The target is a bacterial NAD(P)H-dependent oxidoreductase.

Target sequence: MKIIAFAGSLRSGSFNKSLLKAAIEEASDSLEIEIFDLDGIPLFNADIETEGDPKRVSEFKDAIRSADGILIASPEYNHGMTGVTKNAIDWASRPGNDMPIGGKPVGILGASPGITGTARSQDQLRQSLKSVGAHCMPKPELLLFRAHEKFDNQGNLTDDSTRRFLGKYLKAFEEWIKPFT

Starting minibinder sequence: SDRDEVLFFVSQFGPDLLRKVKSGEVNVTAEIIHQGRALIAALADAGYSDEEIFNIVLDWLLQQ

Predicted complex (target, then binder):
């Protein structure tokens, strides 16, 4: 199964980028996870869309169209998803009559130094994904808090309990995708 | 499974709580996790620091 993954952050030190790196390491051979970097995707603007999708947007849409499933590592700012995350969804839902993300199975996970572990951003993101016809896996949820204690300075996951549960999360996600393929 | 979700949640509060839950000394169920997440959210909304919330919730879990 081909999985397209993205973190809702542009900065290189994001715990959510580190979480996706760990997901690649824990995934079974049946899940081929490829990380798509959102850098270079402009803010959604219908004037830009009218002139033709920018190259990075076209590449993103093509990656989503070709994927069997989508994996989103969602940071949380101000009780919600980041502007980067929402912008990716906005582009991936265009054009409205042929939405690349429509009908795709989606898994959400998140890492935060904070105690809520991205719980609110994941709830908000589920609402947006429902609106565009994506199929979010309802459970299990993965909410990693105190992420600064769970990764080394090179972004490698160091927590054994997190590694084990991430493996089980990805197995559940594989089973979630199967009916849609 | 519910058990896998329980073990992951409690593991995030440290190895002592995880050991006690695995041994059965502390009984944490899926319902207790639901309550724990609601408690975290309520304390965060009330303006408690992450360290305060961690200690309050850990102490609450240890009494289960």
């Amino acid at each position: 199964m081909k999985i397209i993954a993205f973190a809702g952050s542009l900065r290189s030190g994001s715990f959510n980028k580190s979480l996706l790196k760990a997901a690649i390491e824990e995934a079974s051979d049946s899940l081929e996870i490829e990380i798509f970097d959102l850098d270079g995707i402009p803010l959604f603007n219908a004037d830009i869309e009218t002139e033709g999708d920018p190259k990075r947007v076209s590449e993103f849409k093509d990656a989503i169209r070709s994927a069997d499933g989508i994996l989103i590592a969602s940071p949380e700012y101000n009780h919600g998803m980041t502007g980067v995350t929402k912008n990716a969804i906005d582009w991936a839902s265009r054009p409205g009559n042929d939405m690349p993300i429509g009908g795709k199975p989606v898994g959400i996970l998140g890492a935060s130094p904070g105690i809520t572990g991205t719980a609110r951003s994941q709830d908000q993101l589920r609402q947006s994904l429902k609106s565009v016809g994506a199929h979010c896996m309802p459970k299990p949820e993965l909410l990693l808090f105190r992420a600064h204690e769970k990764f080394d300075n090179q972004g490698n996951l160091t927590d054994d309990s997190t590694r084990r549960f991430l493996g089980k999360y990805l197995k559940a996600f594989e089973e979630w995708i199967k009916p849609f393929t | 499974s519910d058990r896998d979700e329980v073990l992951f949640f409690v593991s995030q509060f440290g190895p002592d709580l995880l050991r006690k839950v695995k041994s059965g000394e502390v009984n944490v169920t899926a319902e207790i996790i639901h309550q724990g997440r609601a408690l975290i959210a309520a304390l965060a909304d009330a303006g408690y620091s992450d360290e305060e919330i961690f200690n309050i919730v850990l102490d609450w879990l240890l009494q289960q």

Every structure and every change in binding described here is a computational prediction, not an experimental observation.

The starting design is our first reference. Its F54, in helix 4, rests against the target's I115, F145 and R146. In which direction does F54V push binding? Downward, the prediction says. Valine reaches only I115, and the binder's Q12 also loses a hydrogen bond to target K150. The short side chain probably cannot span the surface that the ring covers.

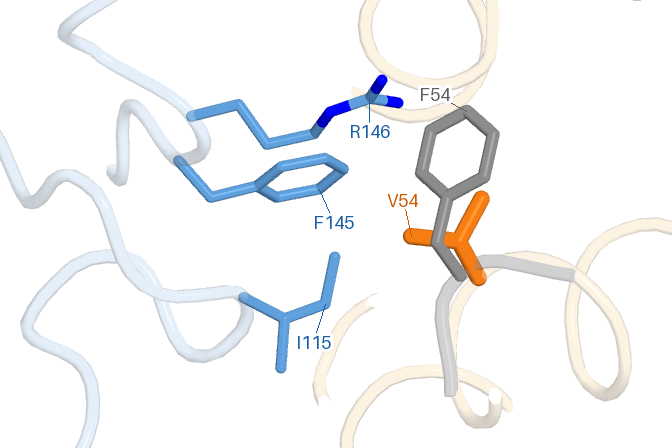
F54V beside target I115, F145 and R146, with the old side chain gray, the new one orange and target residues blue. Dashes in these pictures mark polar contacts in a single prediction; only those that persist from model to model count as bonds in the text.

In helix 1, the binder's F8 nestles among target L142, L144, T162 and F165. Is F8M a gain, a loss or a wash? A large predicted loss. Methionine keeps T162 and F165 but lets go of both leucines. Elsewhere, binder E5 parts from target F165, and binder R37 from target E141. Methionine is hydrophobic too, so the ring's breadth and rigidity seem to matter.

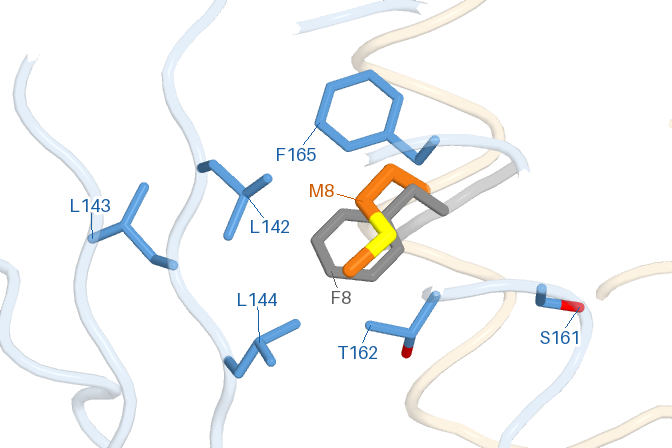
F8M among target L142, L144, T162 and F165.

Binder A44, in helix 3, only grazes target T116 and R120. Does A44W damage binding? It doesn't; computed binding is about level, and the reference stays. Tryptophan lies against target H79 and T116, while the bond from binder Q12 to target K150 disappears. Extra bulk alone apparently buys little here.

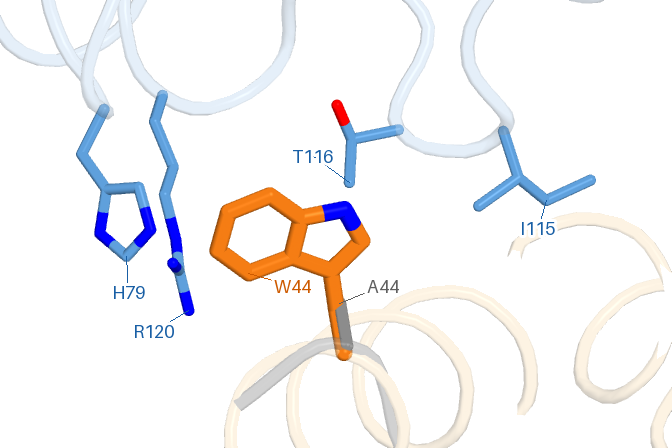
A44W near target H79, T116 and R120.

On the same helix, R37 forms a salt bridge with target E141. If the binder carried R37E, would it bind more strongly? No, predicted binding stays about the same, and arginine is retained. Two negative charges now sit close together, which ought to be unfavorable. The contacts do not explain this tolerance, though it suggests that the bridge contributes little.

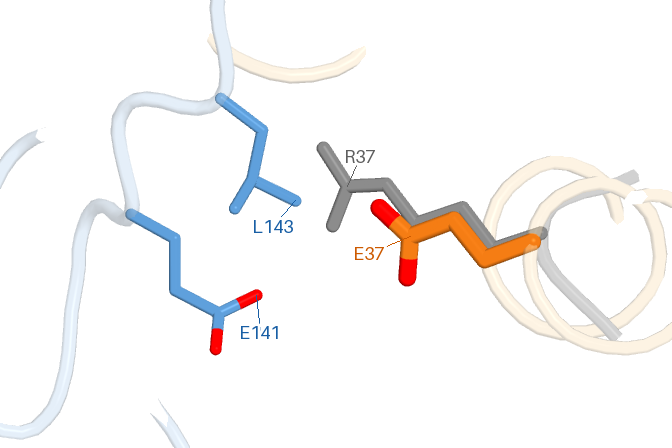
R37E beside target E141 and L143.

Back in helix 1, binder E5 leans on target P140 and F165. What does E5M do to the interaction? It loosens it, according to the model. Methionine still meets F165 but no longer P140, and that missing contact may account for the decline.

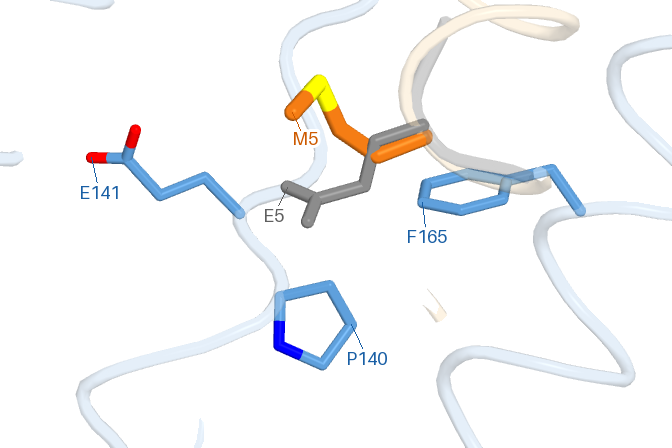
E5M with target P140, E141 and F165.

Binder Q12, also in helix 1, hydrogen-bonds to the backbone of target L143 and F145 and to K150, while lying against L144 and F145. Could Q12V give a tighter hold? No, the expected hold is far looser. The model cannot place this variant reliably, so there are no new contacts to read. Valine's side chain cannot form hydrogen bonds, which suggests that glutamine's bonds help position the binder.

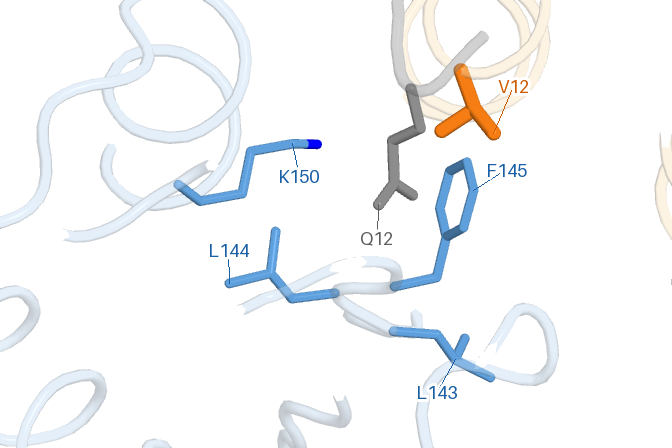
Q12V with target L143, L144, F145 and K150.

Return to binder F8 and its seat among target L142, L144, T162 and F165. Which way does F8N move binding? Sharply downward, by prediction. Asparagine touches only F165, and binder Q12 loses its bond to target K150. A small polar group seems poorly matched to this greasy patch, and like methionine it leaves both leucines behind.

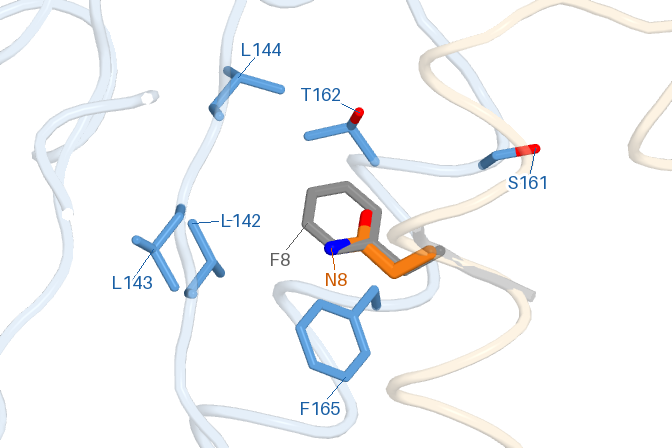
F8N among target L142, L144, T162 and F165.

In helix 3, binder A41 makes a backbone hydrogen bond to target R120. What about A41L: gain, loss or wash? A large predicted gain, and this variant becomes the reference. Leucine settles against target T116 and R120, and binder D50 gains a hydrogen bond to the backbone of target I115. The larger side chain probably fills space that alanine leaves empty, using the nonpolar parts of threonine and arginine as a surface.

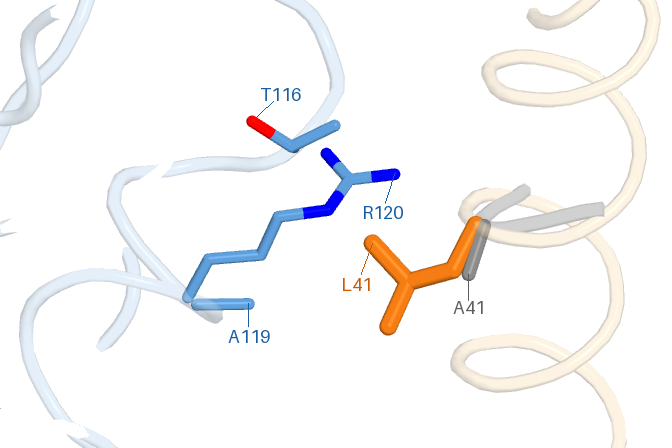
A41L beside target T116, A119 and R120.

In this new reference, binder F54 still covers target I115, F145 and R146. Does F54D harm binding? It does; modelled binding suffers. Aspartate trades all that packing for a salt bridge to R146. Other contacts shift: binder E5, F9 and Q12 gain interactions, while binder D50 leaves target G114. As with valine, the likely cost is the lost ring, which a charge pair does not repay.

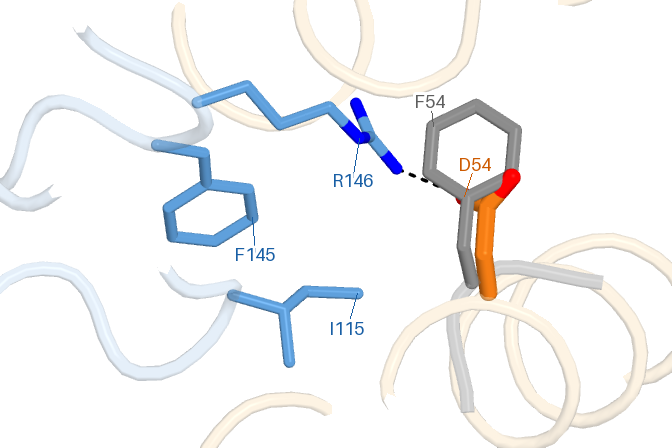
F54D beside target I115, F145 and R146.

Binder E5 now has a salt bridge to target K139, besides touching P140 and F165. With E5R, would binding get stronger? No, it is predicted to stay much the same, so glutamate remains. Arginine puts a like charge near K139 but keeps both packing partners, and binder R37 gains a bridge to target D123. Taken with E5M, this hints that reaching P140 matters more than charge, although the new bridge may compensate.

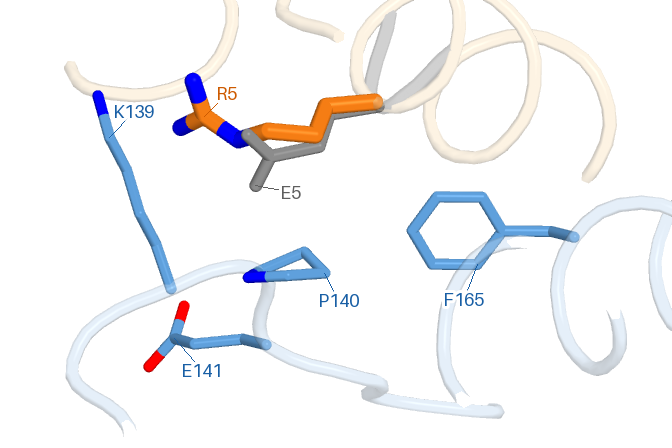
E5R with target K139, P140 and F165.

Binder A44 still makes only glancing contact with target T116 and R120. What does A44H do to the interaction? It tightens it in the model, and the mutation joins A41L in the reference. Histidine rests on both residues and hydrogen-bonds to R120. Tryptophan, tried before A41L, does not engage that arginine, so a polar partner for R120 may be what helps.

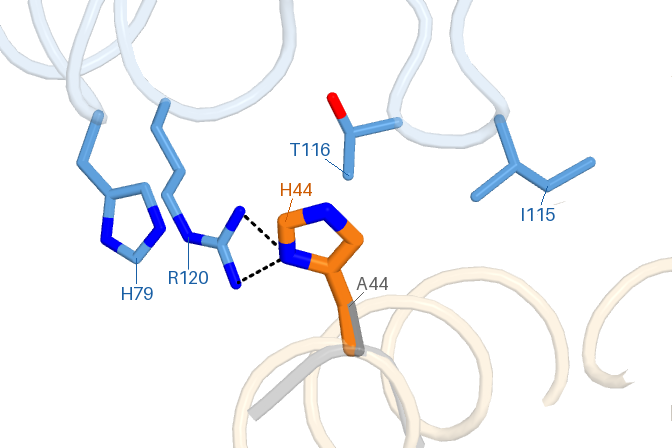
A44H near target H79, T116 and R120.

Binder L39, also in helix 3, has no lasting contact with the target. Could L39R give a tighter hold? No, the computed hold stays similar, and leucine is kept. Arginine finds no steady partner either, although binder E5 gains a hydrogen bond to the backbone of target E141. The position presumably lies outside the interface.

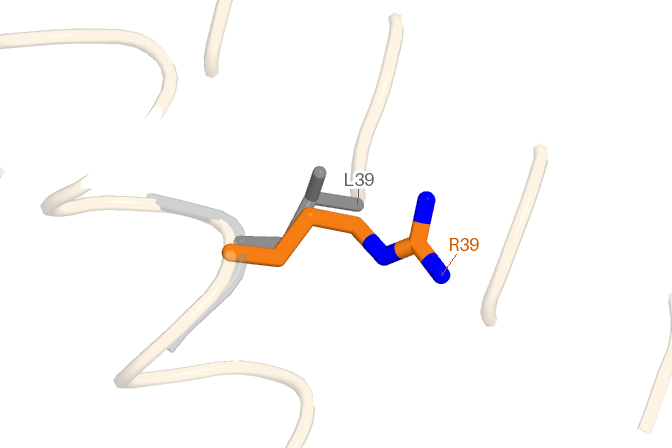
L39R, with no target residue close enough to be drawn.

Farther along helix 3, binder D45 forms a salt bridge with target R120. Where does D45E push binding? Nowhere much; the prediction stays put, as does the reference. Glutamate makes the same bridge, so flexible side chains can apparently absorb the extra length.

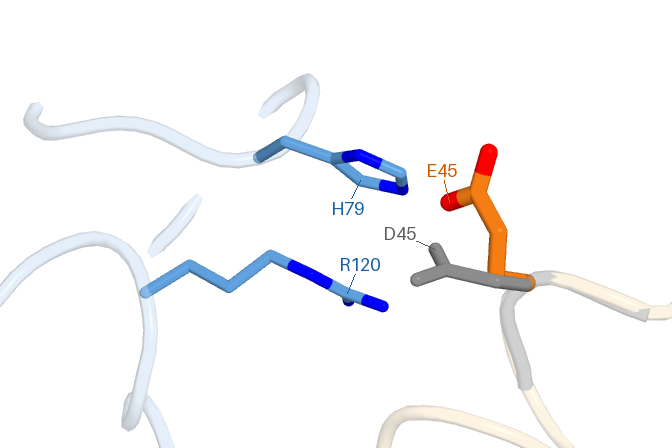
D45E beside target H79 and R120.

Binder H44 touches target T116 and R120 and hydrogen-bonds to the latter. Is H44D a gain, a loss or a wash? A predicted wash, so histidine stays. Aspartate keeps T116 and forms a salt bridge with R120. This fits the idea that position 44 benefits from engaging the arginine, and that either kind of polar link will serve.

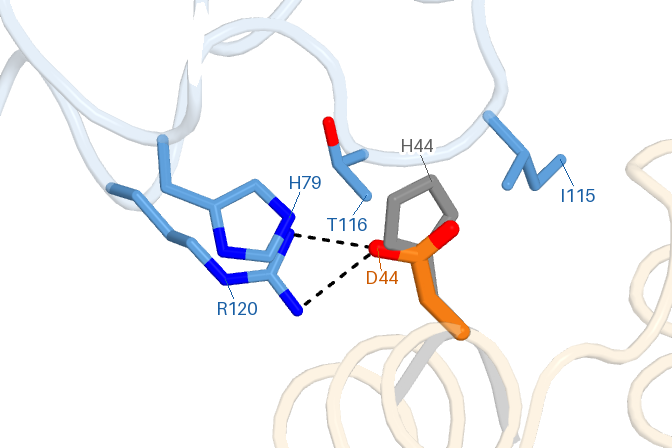
H44D near target H79, T116 and R120.

Binder Q12 still bonds to the backbone of target L143 and F145 and lies against L144 and F145. Does Q12R damage binding? It does; predicted binding suffers badly. Arginine keeps touching F145 but bonds to the backbone of target I115 instead. Binder F8 loses target L142 and L144, and binder F13 loses F145, while binder R37 picks up contacts with target A119, D123 and E141. Like valine, arginine fails to reproduce glutamine's bonds, and their loss seems to unseat helix 1.

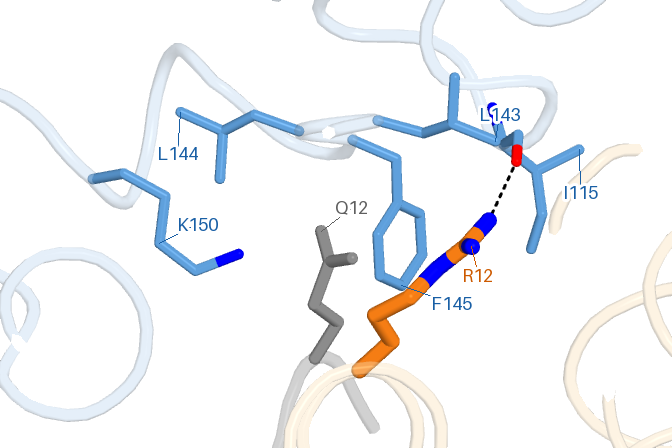
Q12R with target I115, L143, L144 and F145.

The best design overall carries A41L and A44H, and it is predicted to bind far better than the start, with a confidently modelled interface.

Final sequence: SDRDEVLFFVSQFGPDLLRKVKSGEVNVTAEIIHQGRALILALHDAGYSDEEIFNIVLDWLLQQ

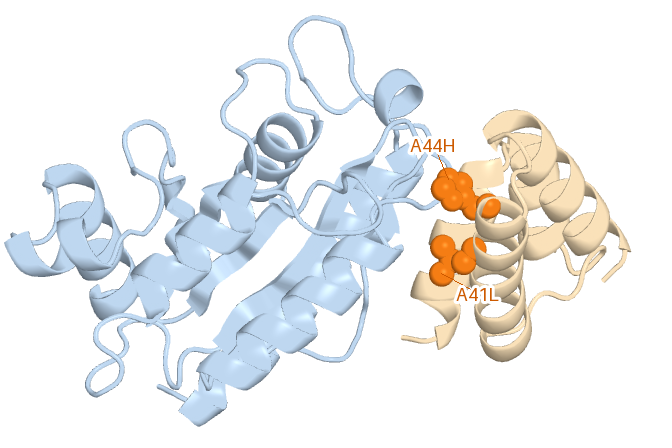
The whole final complex, with the target pale blue, the binder pale orange and the side chains changed by A41L and A44H as orange spheres.

So what does this target want from a binder? In helix 1, the predictions favor phenylalanine at position 8, seated among target L142, L144, T162 and F165, and glutamine at 12, bonded to the backbone of target L143 and F145. In helix 4, they favor phenylalanine at 54, spread across target I115, F145 and R146. In helix 3, they favor leucine at 41 against target T116 and R120, with histidine or aspartate at 44 as a polar partner for that arginine.

The predictions tolerate reversed charge at binder positions 5 and 37, arginine at 39 and either acidic residue at 45, and they give no reward for sheer bulk at 44. They advise against trading the rings at 8 and 54 for smaller or polar side chains, replacing the glutamine at 12, or giving up the contact between position 5 and target P140.